# Talking to a Greasy Groove: A Nanobody on a Lumazine-Binding Protein

Let's start with the surface. The target is a lumazine-binding protein from Hyphomicrobiales, and the face our binder covers is mostly greasy: phenylalanines, a tryptophan and leucines on strands, with small and oily helix residues beside them. An arginine sits among the aromatics, and an acidic residue waits in a nearby loop. Everything here, structures and outcomes alike, is computed rather than measured, so experiments could well disagree.

Target sequence: MRMSNGAEMEAIAGVMADYFRALYEGDTALFAAIFHPDARLYTVAKDQPAGAETVTVIDLPAYLEIVANRQAPAAVSAPRLERILSIDVPTPVTAHVRVQERFFTRFFTDELTLVKANGSWKIVSKVWDFELLAD

The binder is a nanobody, a single antibody domain that reaches out with three loops. I number it straight along the chain, not by an antibody scheme.

Starting binder sequence: QVQLQESGGGSVQAGGSLRLSCVASGSTSNILSIDWYRQAPGKQRELVAGINKFGSTKYGDFVKGRFTISRDNAKNTVYLQMDSLKPEDTAVYYCAADVDKGGLAAIFYWGHGTQVTVSS

Modelled complex:
Amino acid sequence: MRMSNGAEMEAIAGVMADYFRALYEGDTALFAAIFHPDARLYTVAKDQPAGAETVTVIDLPAYLEIVANRQAPAAVSAPRLERILSIDVPTPVTAHVRVQERFFTRFFTDELTLVKANGSWKIVSKVWDFELLAD
Amino acid sequence: QVQLQESGGGSVQAGGSLRLSCVASGSTSNILSIDWYRQAPGKQRELVAGINKFGSTKYGDFVKGRFTISRDNAKNTVYLQMDSLKPEDTAVYYCAADVDKGGLAAIFYWGHGTQVTVSS
Repeated sequence: MRMSNGAEMEAIAGVMADYFRALYEGDTALFAAIFHPDARLYTVAKDQPAGAETVTVIDLPAYLEIVANRQAPAAVSAPRLERILSIDVPTPVTAHVRVQERFFTRFFTDELTLVKANGSWKIVSKVWDFELLAD
Repeated sequence: QVQLQESGGGSVQAGGSLRLSCVASGSTSNILSIDWYRQAPGKQRELVAGINKFGSTKYGDFVKGRFTISRDNAKNTVYLQMDSLKPEDTAVYYCAADVDKGGLAAIFYWGHGTQVTVSS
């Protein structure tokens, strides 16, 4: 029972390594491999007046387009900071991962939900916020 | 949406100084930081200096106190004062804005670049 969870945690940590590499390199093919095609990504949009905040929701195709059209940190040797804060695997096919990663001046905290289907773990939800780094 | 215009580049002798300007226009209220990058021929673009919306600054290691970044909020302009210039500082210098657009991952807007040439 614990051995099964250990193998799943190792597999999920591998997906997170790919996630961090895809972020740093702007690798859309790698993102497409680790996200479920029907994934949704959410954040609170703070570019609105206080009391009028909305939730930004985008799908995977929209996210891949953003990645393809933005500056990849690797191209300018940007500083790198990545952490896995927790991996929780409450069932054989469901997991939650909390990570943090630097992206230029932003330090993101991501809440990631994953499912296992057909032998692989895929991210089905990303909910994030960030703070600005002072170097 | 955000437009960036660099100015102040040119040619100077080693040991000289230049001041670069980056003027931001358009939807500037969501700019999180404005950074200077440089790219010499055959090299990757590298961070020179940056200033975030709270006034905190950062510098690339090669700067070693020779450059100073500053901001004039009234003019939406970021300056890079470059002192004690070396031939190794010869590059195209770009300003870039990291913009928050509905909480999405950074969308960098880049200026067109300004050439800095330092003669020995």

In the starting model, the third loop does much of the work. The binder's Asp98 forms a salt bridge with the target's Arg106, Leu104 sits against the target's Thr56, Ile58, Ile66 and Trp128, and Phe108 rests on the target's Gln71 and Phe104. In the second loop, Phe54 covers the target's Leu132, while Lys58 lies near the target's Arg102, positive facing positive. Each variant below is compared with the working design, meaning the best one so far. Try to guess each outcome as we go.

## Glycine in place of Phe54, alanine in place of Gly103

The first variant makes one swap in the second loop and one in the third. Together they appear to impair binding to the target, according to the model. Before the swaps, the binder's Phe54 packs against the target's Leu132, and the backbone of Gly103 hydrogen-bonds the target's Trp128. Afterward, the model gives no reliable placement for either residue. Glycine has no side chain to cover a leucine, which may be part of the cost, but the two swaps can't be separated. The working design stays as it was.

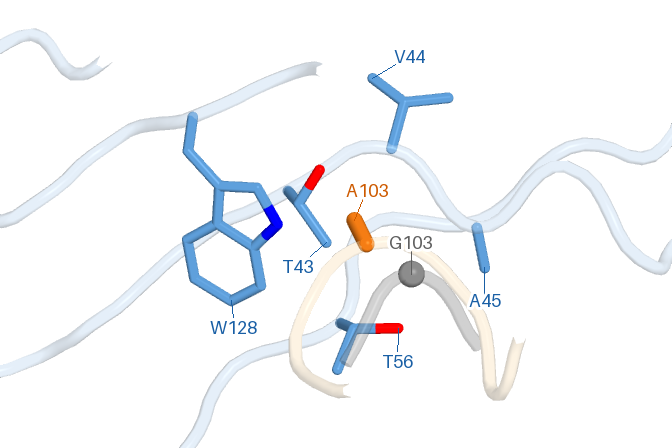
Alanine in place of Gly103, laid onto the earlier design's pose, with the old side chain gray, the new one orange and the target's residues, including Thr56 and Trp128, blue. Dashes in these pictures mark polar contacts in a single prediction; the text follows the consensus of the predictions, so the two can differ.

## Leucine in place of Gly103, glutamine in place of Leu104

Now two neighbors in the third loop change. The predicted interaction between the target and this variant suffers. The old Leu104 nestles among the target's Thr56, Ile58, Ile66 and Trp128, and its backbone hydrogen-bonds the target's Arg106. The new contacts can't be read with confidence. Glutamine is polar, so it is plausibly a poor match for that oily pocket, though leucine at 103 may share the blame. Neither swap is kept.

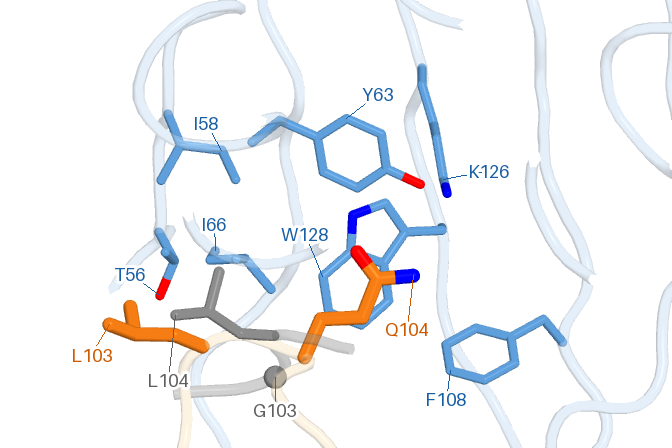
Leucine in place of Gly103 and glutamine in place of Leu104, drawn with the target's Thr56, Ile58, Ile66 and Trp128.

## Arginine in place of Ser33, aspartate in place of Gly103

Here a first-loop swap joins another at 103. Engineered into the working design, the pair is predicted to loosen binding to the target. The binder's Ser33 had been resting on the target's Thr105, and Gly103 had its backbone bond to the target's Trp128. The model places neither replacement dependably. Both newcomers are charged and bulkier than what they replace, a likely burden in a close-fitting, mostly greasy interface. The working design is unchanged.

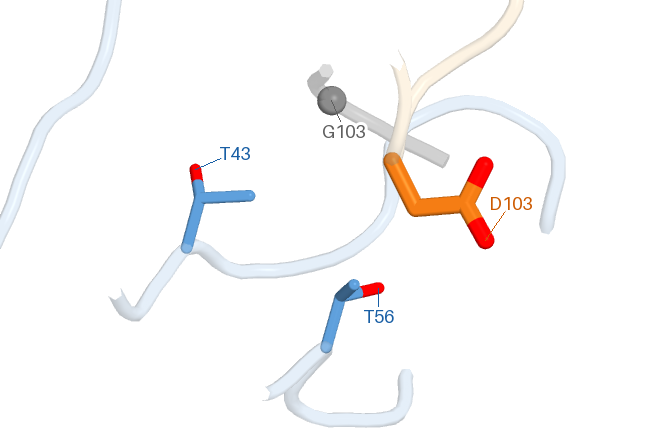
Aspartate in place of Gly103, drawn with the target's Thr43 and Thr56.

## Tryptophan in place of Gly103

This time position 103 changes alone. Honestly, the mutant looks like a step backward in the model. The glycine's backbone hydrogen bond to the target's Trp128 is the contact at stake, and no trustworthy pose shows what tryptophan does instead. Since nothing else changes, the predicted loss belongs to this swap. The simplest inference is size: there seems to be little room for a side chain here. Glycine stays.

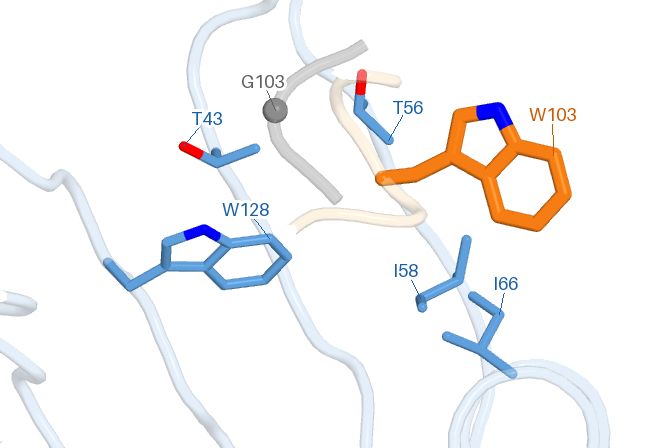
Tryptophan in place of Gly103, laid onto the earlier design's pose, with the target's Thr43, Thr56, Ile58, Ile66 and Trp128.

## Tyrosine in place of Phe54, glycine in place of Ser56

Back to the second loop for a pair of swaps. The model rates this binder as likely tighter than the working design. Tyr54 still covers the target's Leu132, as Phe54 did, so the aromatic ring is retained. Gly56 makes only slight contact with the target's Ala134, where Ser56 had packed. Nearby, the backbones of the binder's Thr57 and Tyr59 now hydrogen-bond the target's Asp135, which may account for the gain. Which swap deserves credit is unknown, and both carry forward.

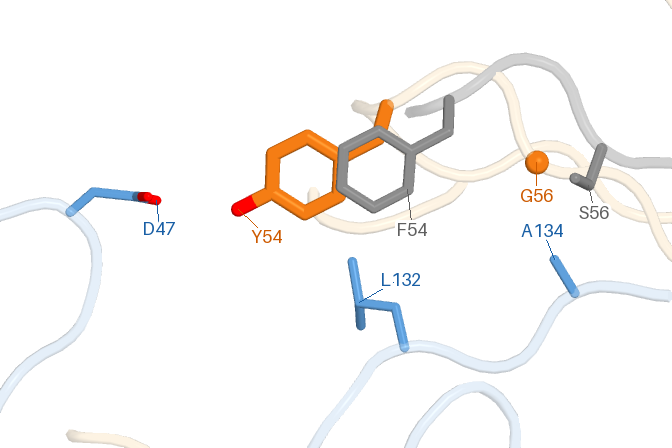
Tyrosine in place of Phe54 and glycine in place of Ser56, drawn with the target's Asp47, Leu132 and Ala134.

## Threonine in place of Asn52, leucine in place of Lys58

Two more second-loop positions change. Model output for the pair: improved binding to the target, by a large margin. Asn52 had packed on the target's Leu132 and hydrogen-bonded the backbone of Leu133; Thr52 keeps both contacts and adds the target's Thr105. Lys58 had sat near the target's Arg102, and Leu58 now packs across the target's Pro79, Arg102, Phe104, Thr105 and Leu133. Trading a repelled charge for a greasy side chain plausibly helps, though the swaps came together. Both join the working design.

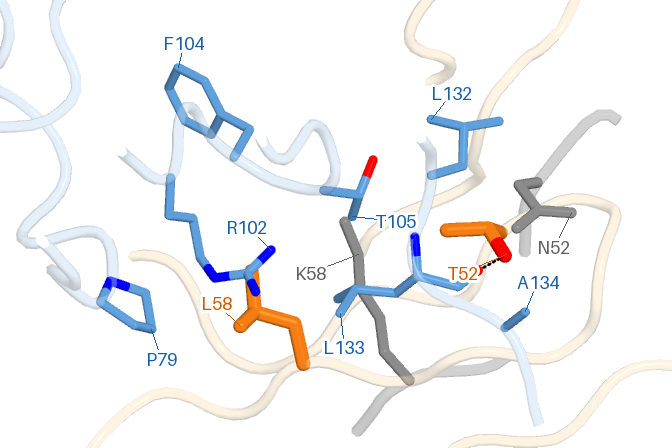
Threonine in place of Asn52 and leucine in place of Lys58, drawn with the target's Pro79, Arg102, Phe104, Thr105, Leu132 and Leu133.

## Alanine in place of Ser33, lysine in place of Asp98

One swap is in the first loop, the other at the base of the third. Together they appear to impair binding to the target severely, at least in the model. Ser33 had hydrogen-bonded and packed on the target's Thr105; Ala33 hardly reaches it. Asp98 had its salt bridge with the target's Arg106, while Lys98 hydrogen-bonds Thr105 instead. A positive lysine can't pair with a positive arginine, a likely large part of the cost, but the variant doesn't isolate it. Neither swap is adopted.

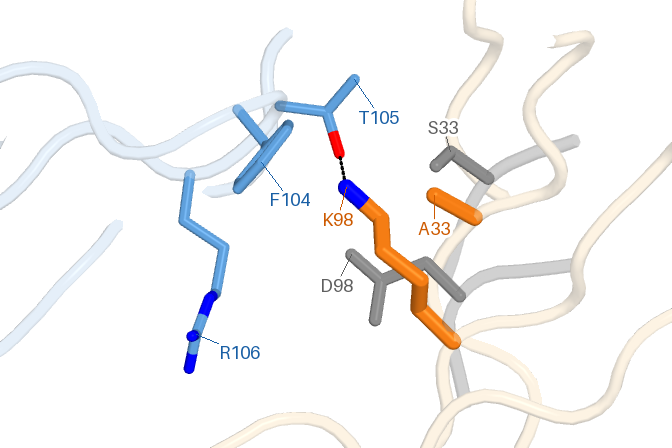
Alanine in place of Ser33 and lysine in place of Asp98, drawn with the target's Phe104, Thr105 and Arg106.

## Valine in place of Leu104

Position 104 returns, by itself. The interaction between the target and this variant benefits, the model predicts. Leu104 had packed on the target's Ile66 and Trp128. Val104 keeps Ile66, gives up Trp128, and hydrogen-bonds the target's Arg106 through its backbone. Leu58 also loses some packing, so the contacts don't settle why this is better; perhaps the smaller greasy side chain simply fits more comfortably. Valine is carried forward.

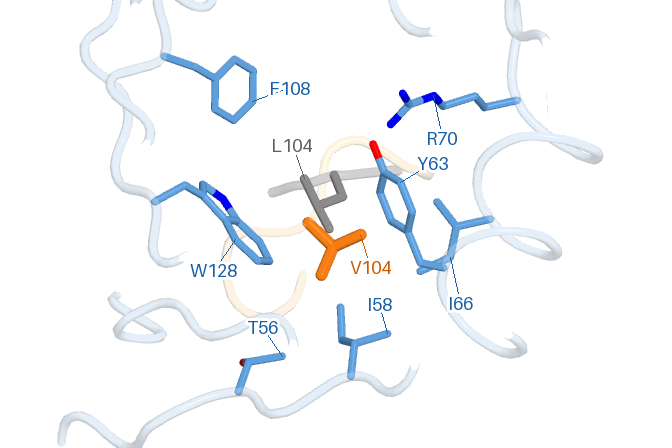
Valine in place of Leu104, drawn with the target's Thr56, Ile58, Ile66 and Trp128.

## Valine in place of Asn30

Out on the first loop, a polar residue becomes a greasy one. Engineered into the working design, the swap is predicted to preserve binding to the target, no better and no worse. Asn30 only grazes the target's Asp47, and Val30 makes no lasting contact at all. With so little at stake, a flat result makes sense. The working design keeps asparagine.

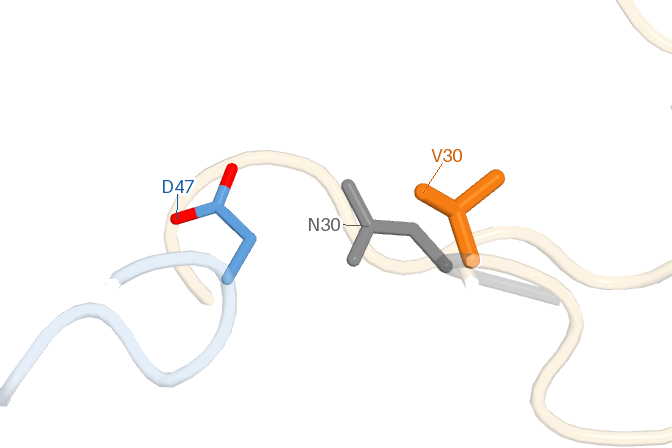
Valine in place of Asn30, drawn with the target's Asp47.

## Histidine in place of Asp35, leucine in place of Asp98

Two aspartates go at once, one in the first loop and one in the third. Honestly, the model makes this mutant look like a step backward. His35 gains packing on the target's Phe104 and Thr105, where Asp35 had little contact. But Leu98 only brushes the target's Thr105 and Arg106, and the salt bridge is gone. Leucine carries no charge to offer that arginine, a probable reason for the loss, though the pair is untangled by nothing here. Both aspartates stay.

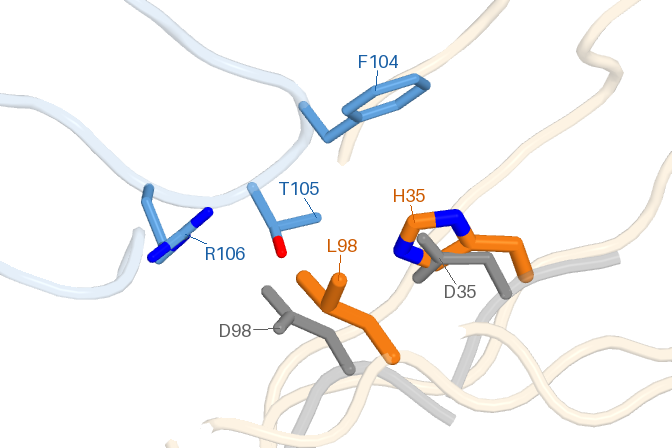
Histidine in place of Asp35 and leucine in place of Asp98, drawn with the target's Phe104, Thr105 and Arg106.

## Proline in place of Ile107

Near the end of the third loop, one residue changes alone. The computed verdict is a binder likely tighter than the working design. Ile107 had no steady contact with the target, whereas Pro107 packs on the target's Asn69 and Arg70. The binder's Phe108 also picks up the target's Gln71. This new packing is a reasonable explanation, and proline's rigidity may help hold the loop. The swap is kept.

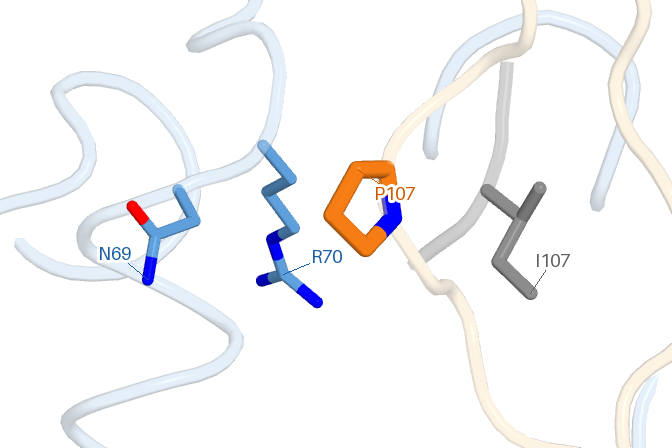
Proline in place of Ile107, drawn with the target's Asn69 and Arg70.

## Tryptophan in place of Asp98, serine in place of Ala106

Position 98 changes again, alongside a small swap further down the loop. Model output for the pair: badly impaired binding to the target. Trp98 packs on the target's Phe103, Phe104 and Arg106, so it hardly lacks contact. What it lacks is the negative charge that paired with Arg106, and that is the likeliest cost. Ala106 had touched the target only lightly, and Ser106 makes no stable contact. The working design keeps the original residues.

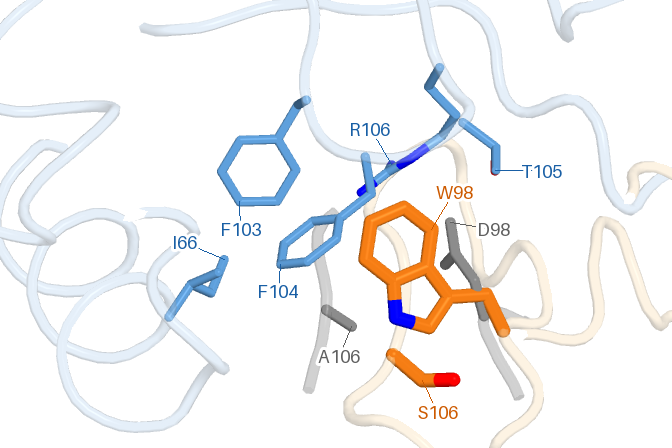
Tryptophan in place of Asp98 and serine in place of Ala106, drawn with the target's Phe103, Phe104, Thr105 and Arg106.

## Tryptophan in place of Ala105, asparagine in place of Pro107

Two more third-loop residues change. The pair appears to impair binding to the target, by the model's estimate. Trp105 spreads over the target's Arg70, Gln71, Phe103, Phe104 and Arg106, but the backbone hydrogen bond from Ala105 to Arg70 disappears. Asn107 loses proline's packing on the target's Asn69 and Arg70. More aromatic surface evidently doesn't compensate; tryptophan's bulk may disturb the loop, but the blame can't be divided. Neither swap stays.

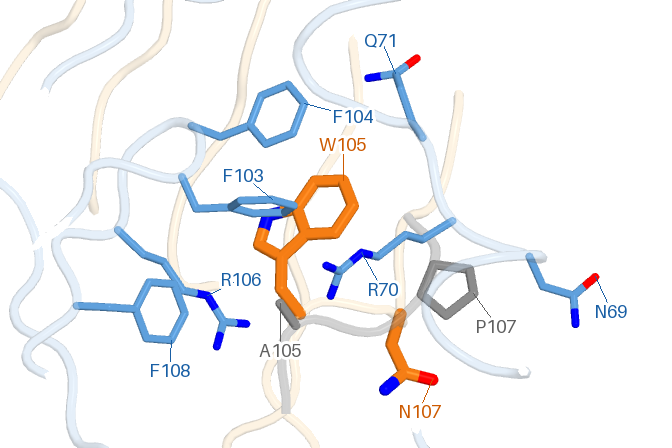
Tryptophan in place of Ala105 and asparagine in place of Pro107, drawn with the target's Asn69, Arg70, Gln71, Phe103 and Phe104.

## Asparagine in place of Asp100, proline in place of Gly102

The tip of the third loop is next. The predicted interaction between the target and this variant suffers. Asp100 packs on the target's Asp47 despite the matching negative charges, and Asn100 relieves that while hydrogen-bonding Asp47 and the backbone of Lys46. Yet Pro102 loses the backbone hydrogen bonds that Gly102 made to the target's Asp47 and Thr56. Proline's backbone can't donate a hydrogen bond, so it is the likelier culprit, though not a proven one. Both swaps are dropped.

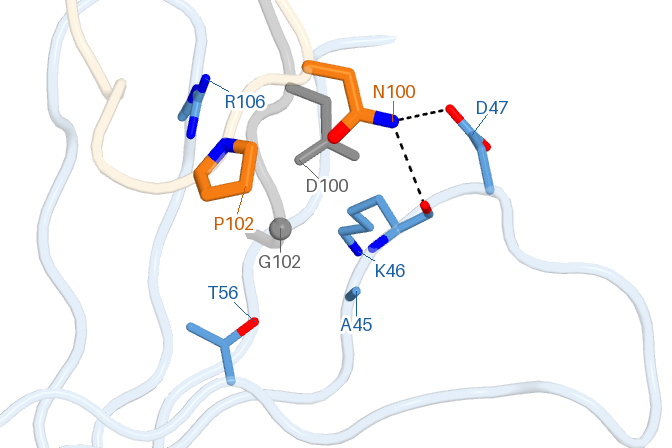
Asparagine in place of Asp100 and proline in place of Gly102, drawn with the target's Lys46, Asp47 and Thr56.

## Alanine in place of Val104, serine in place of Phe108

Now two greasy third-loop residues shrink together. Engineered into the working design, they are predicted to loosen binding to the target. Val104 had packed on the target's Ile66, and Ala104 scarcely meets it. Phe108 had rested on the target's Gln71 and Phe104, and Ser108 holds no steady contact. Losing greasy bulk at both places is a fair explanation, without saying which matters more. Valine and phenylalanine remain.

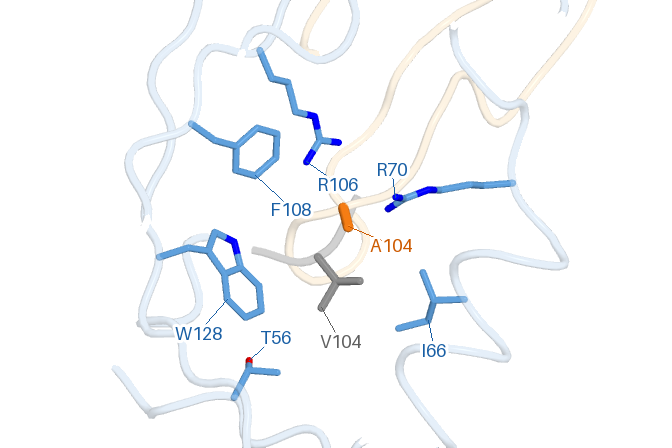
Alanine in place of Val104, drawn with the target's Thr56, Ile66, Arg70, Arg106 and Trp128.

## Proline in place of Ser33, valine in place of Gly102

This variant pairs a first-loop swap with another at 102. Honestly, it looks like a step backward in the model. Pro33 still packs on the target's Thr105 and adds Leu132, but it can't replace serine's hydrogen bond. Val102 turns to the target's Trp128 and gives up the backbone bonds to Asp47 and Thr56. The binder's Leu32 also loses its packing on the target's Phe130 and Leu132. Those losses plausibly outweigh the gains, with the two swaps sharing the blame. The working design holds.

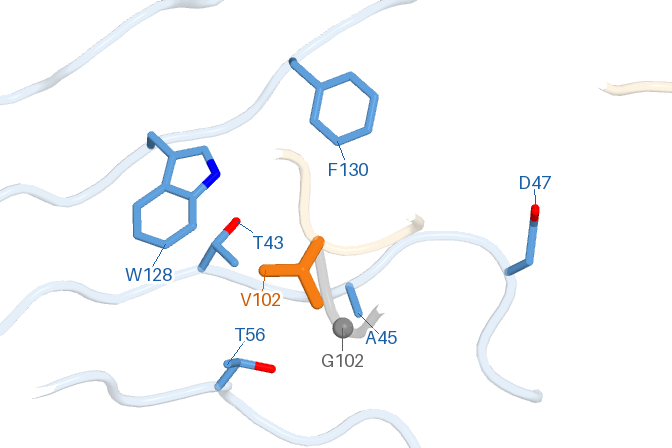
Valine in place of Gly102, drawn with the target's Asp47, Thr56, Trp128 and Phe130.

## Arginine in place of Lys101

A conservative swap follows, one positive side chain for another. By the model's reckoning, the binder is likely on par with the working design. Lys101 only skims the target's Asp47, and Arg101 does the same. Same charge, same slight contact, same predicted result. Lysine stays.

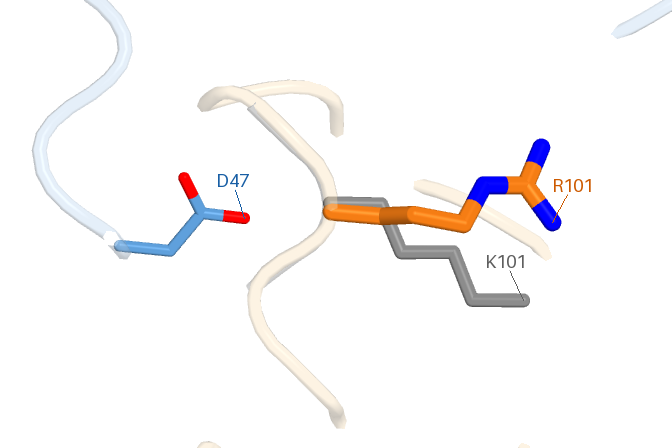
Arginine in place of Lys101, drawn with the target's Asp47.

## Asparagine in place of Thr52, leucine in place of Phe108

Here position 52 goes back to its starting residue while 108 changes too. Model output for the pair: impaired binding to the target. Thr52 had packed on the target's Thr105, Leu132 and Leu133 and hydrogen-bonded the backbone of Leu133; Asn52 keeps only Leu132. Leu108 holds the target's Phe104 but loses Gln71. Leucine is greasy but not aromatic, so it may cover less surface, and either swap could be responsible. Neither is adopted.

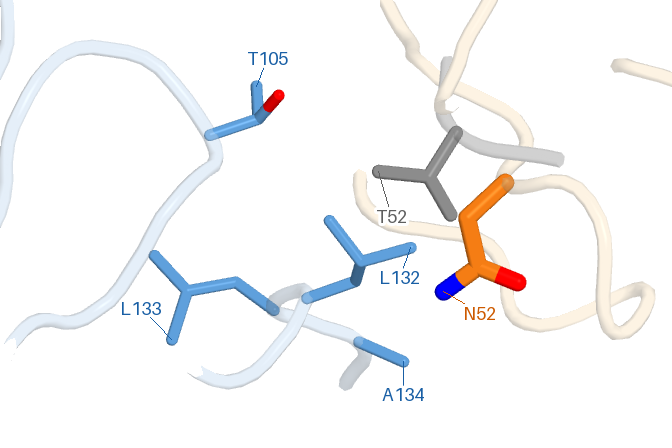
Asparagine in place of Thr52, drawn with the target's Thr105, Leu132, Leu133 and Ala134.

## The design we end with

The overall best is therefore the working design that took proline at 107. It also carries Thr52, Tyr54, Gly56, Leu58 and Val104, and it is predicted to bind far better than the starting binder.

Final binder sequence: QVQLQESGGGSVQAGGSLRLSCVASGSTSNILSIDWYRQAPGKQRELVAGITKYGGTLYGDFVKGRFTISRDNAKNTVYLQMDSLKPEDTAVYYCAADVDKGGVAAPFYWGHGTQVTVSS

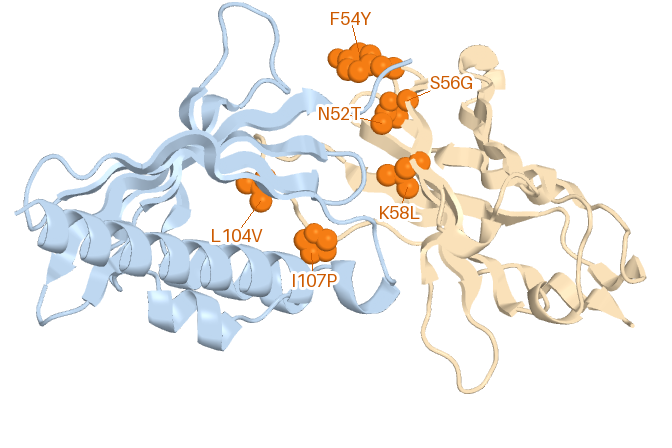
The whole final complex, with the target pale blue, the binder pale orange, and the side chains that differ from the start shown as orange spheres.

## What this target wants from a binder

The predictions favor a second loop that is greasy where it meets the target's Phe104, Thr105 and Leu132 to Ala134. An aromatic ring suits position 54, threonine suits 52, and leucine at 58 looks better than a lysine close to the target's Arg102. These swaps were tested in pairs, so their separate shares remain open.

In the third loop, the predictions favor a negative charge at 98, facing the target's Arg106. Lysine, leucine and tryptophan all do worse there, though always with a partner swap. Glycine looks best at 102 and 103. Every replacement tried at either position lowers the prediction, but only tryptophan at 103 was tested alone. At 104, a mid-sized greasy side chain is favored: valine beats leucine on its own, while glutamine and alanine fare worse in pairs. Proline at 107 earns its place alone, and phenylalanine at 108 outdoes serine and leucine, again in paired tests.

Serine at 33 is worth keeping, with the same caution about partners. Positions 30 and 101 touch the target lightly and seem tolerant of the swaps tried. What to avoid, then, is bulk at the glycines, a lost acid opposite Arg106, and the assumption that more contact means better binding: tryptophan at 98 and at 105 both touch plenty of the target, in variants predicted to bind worse.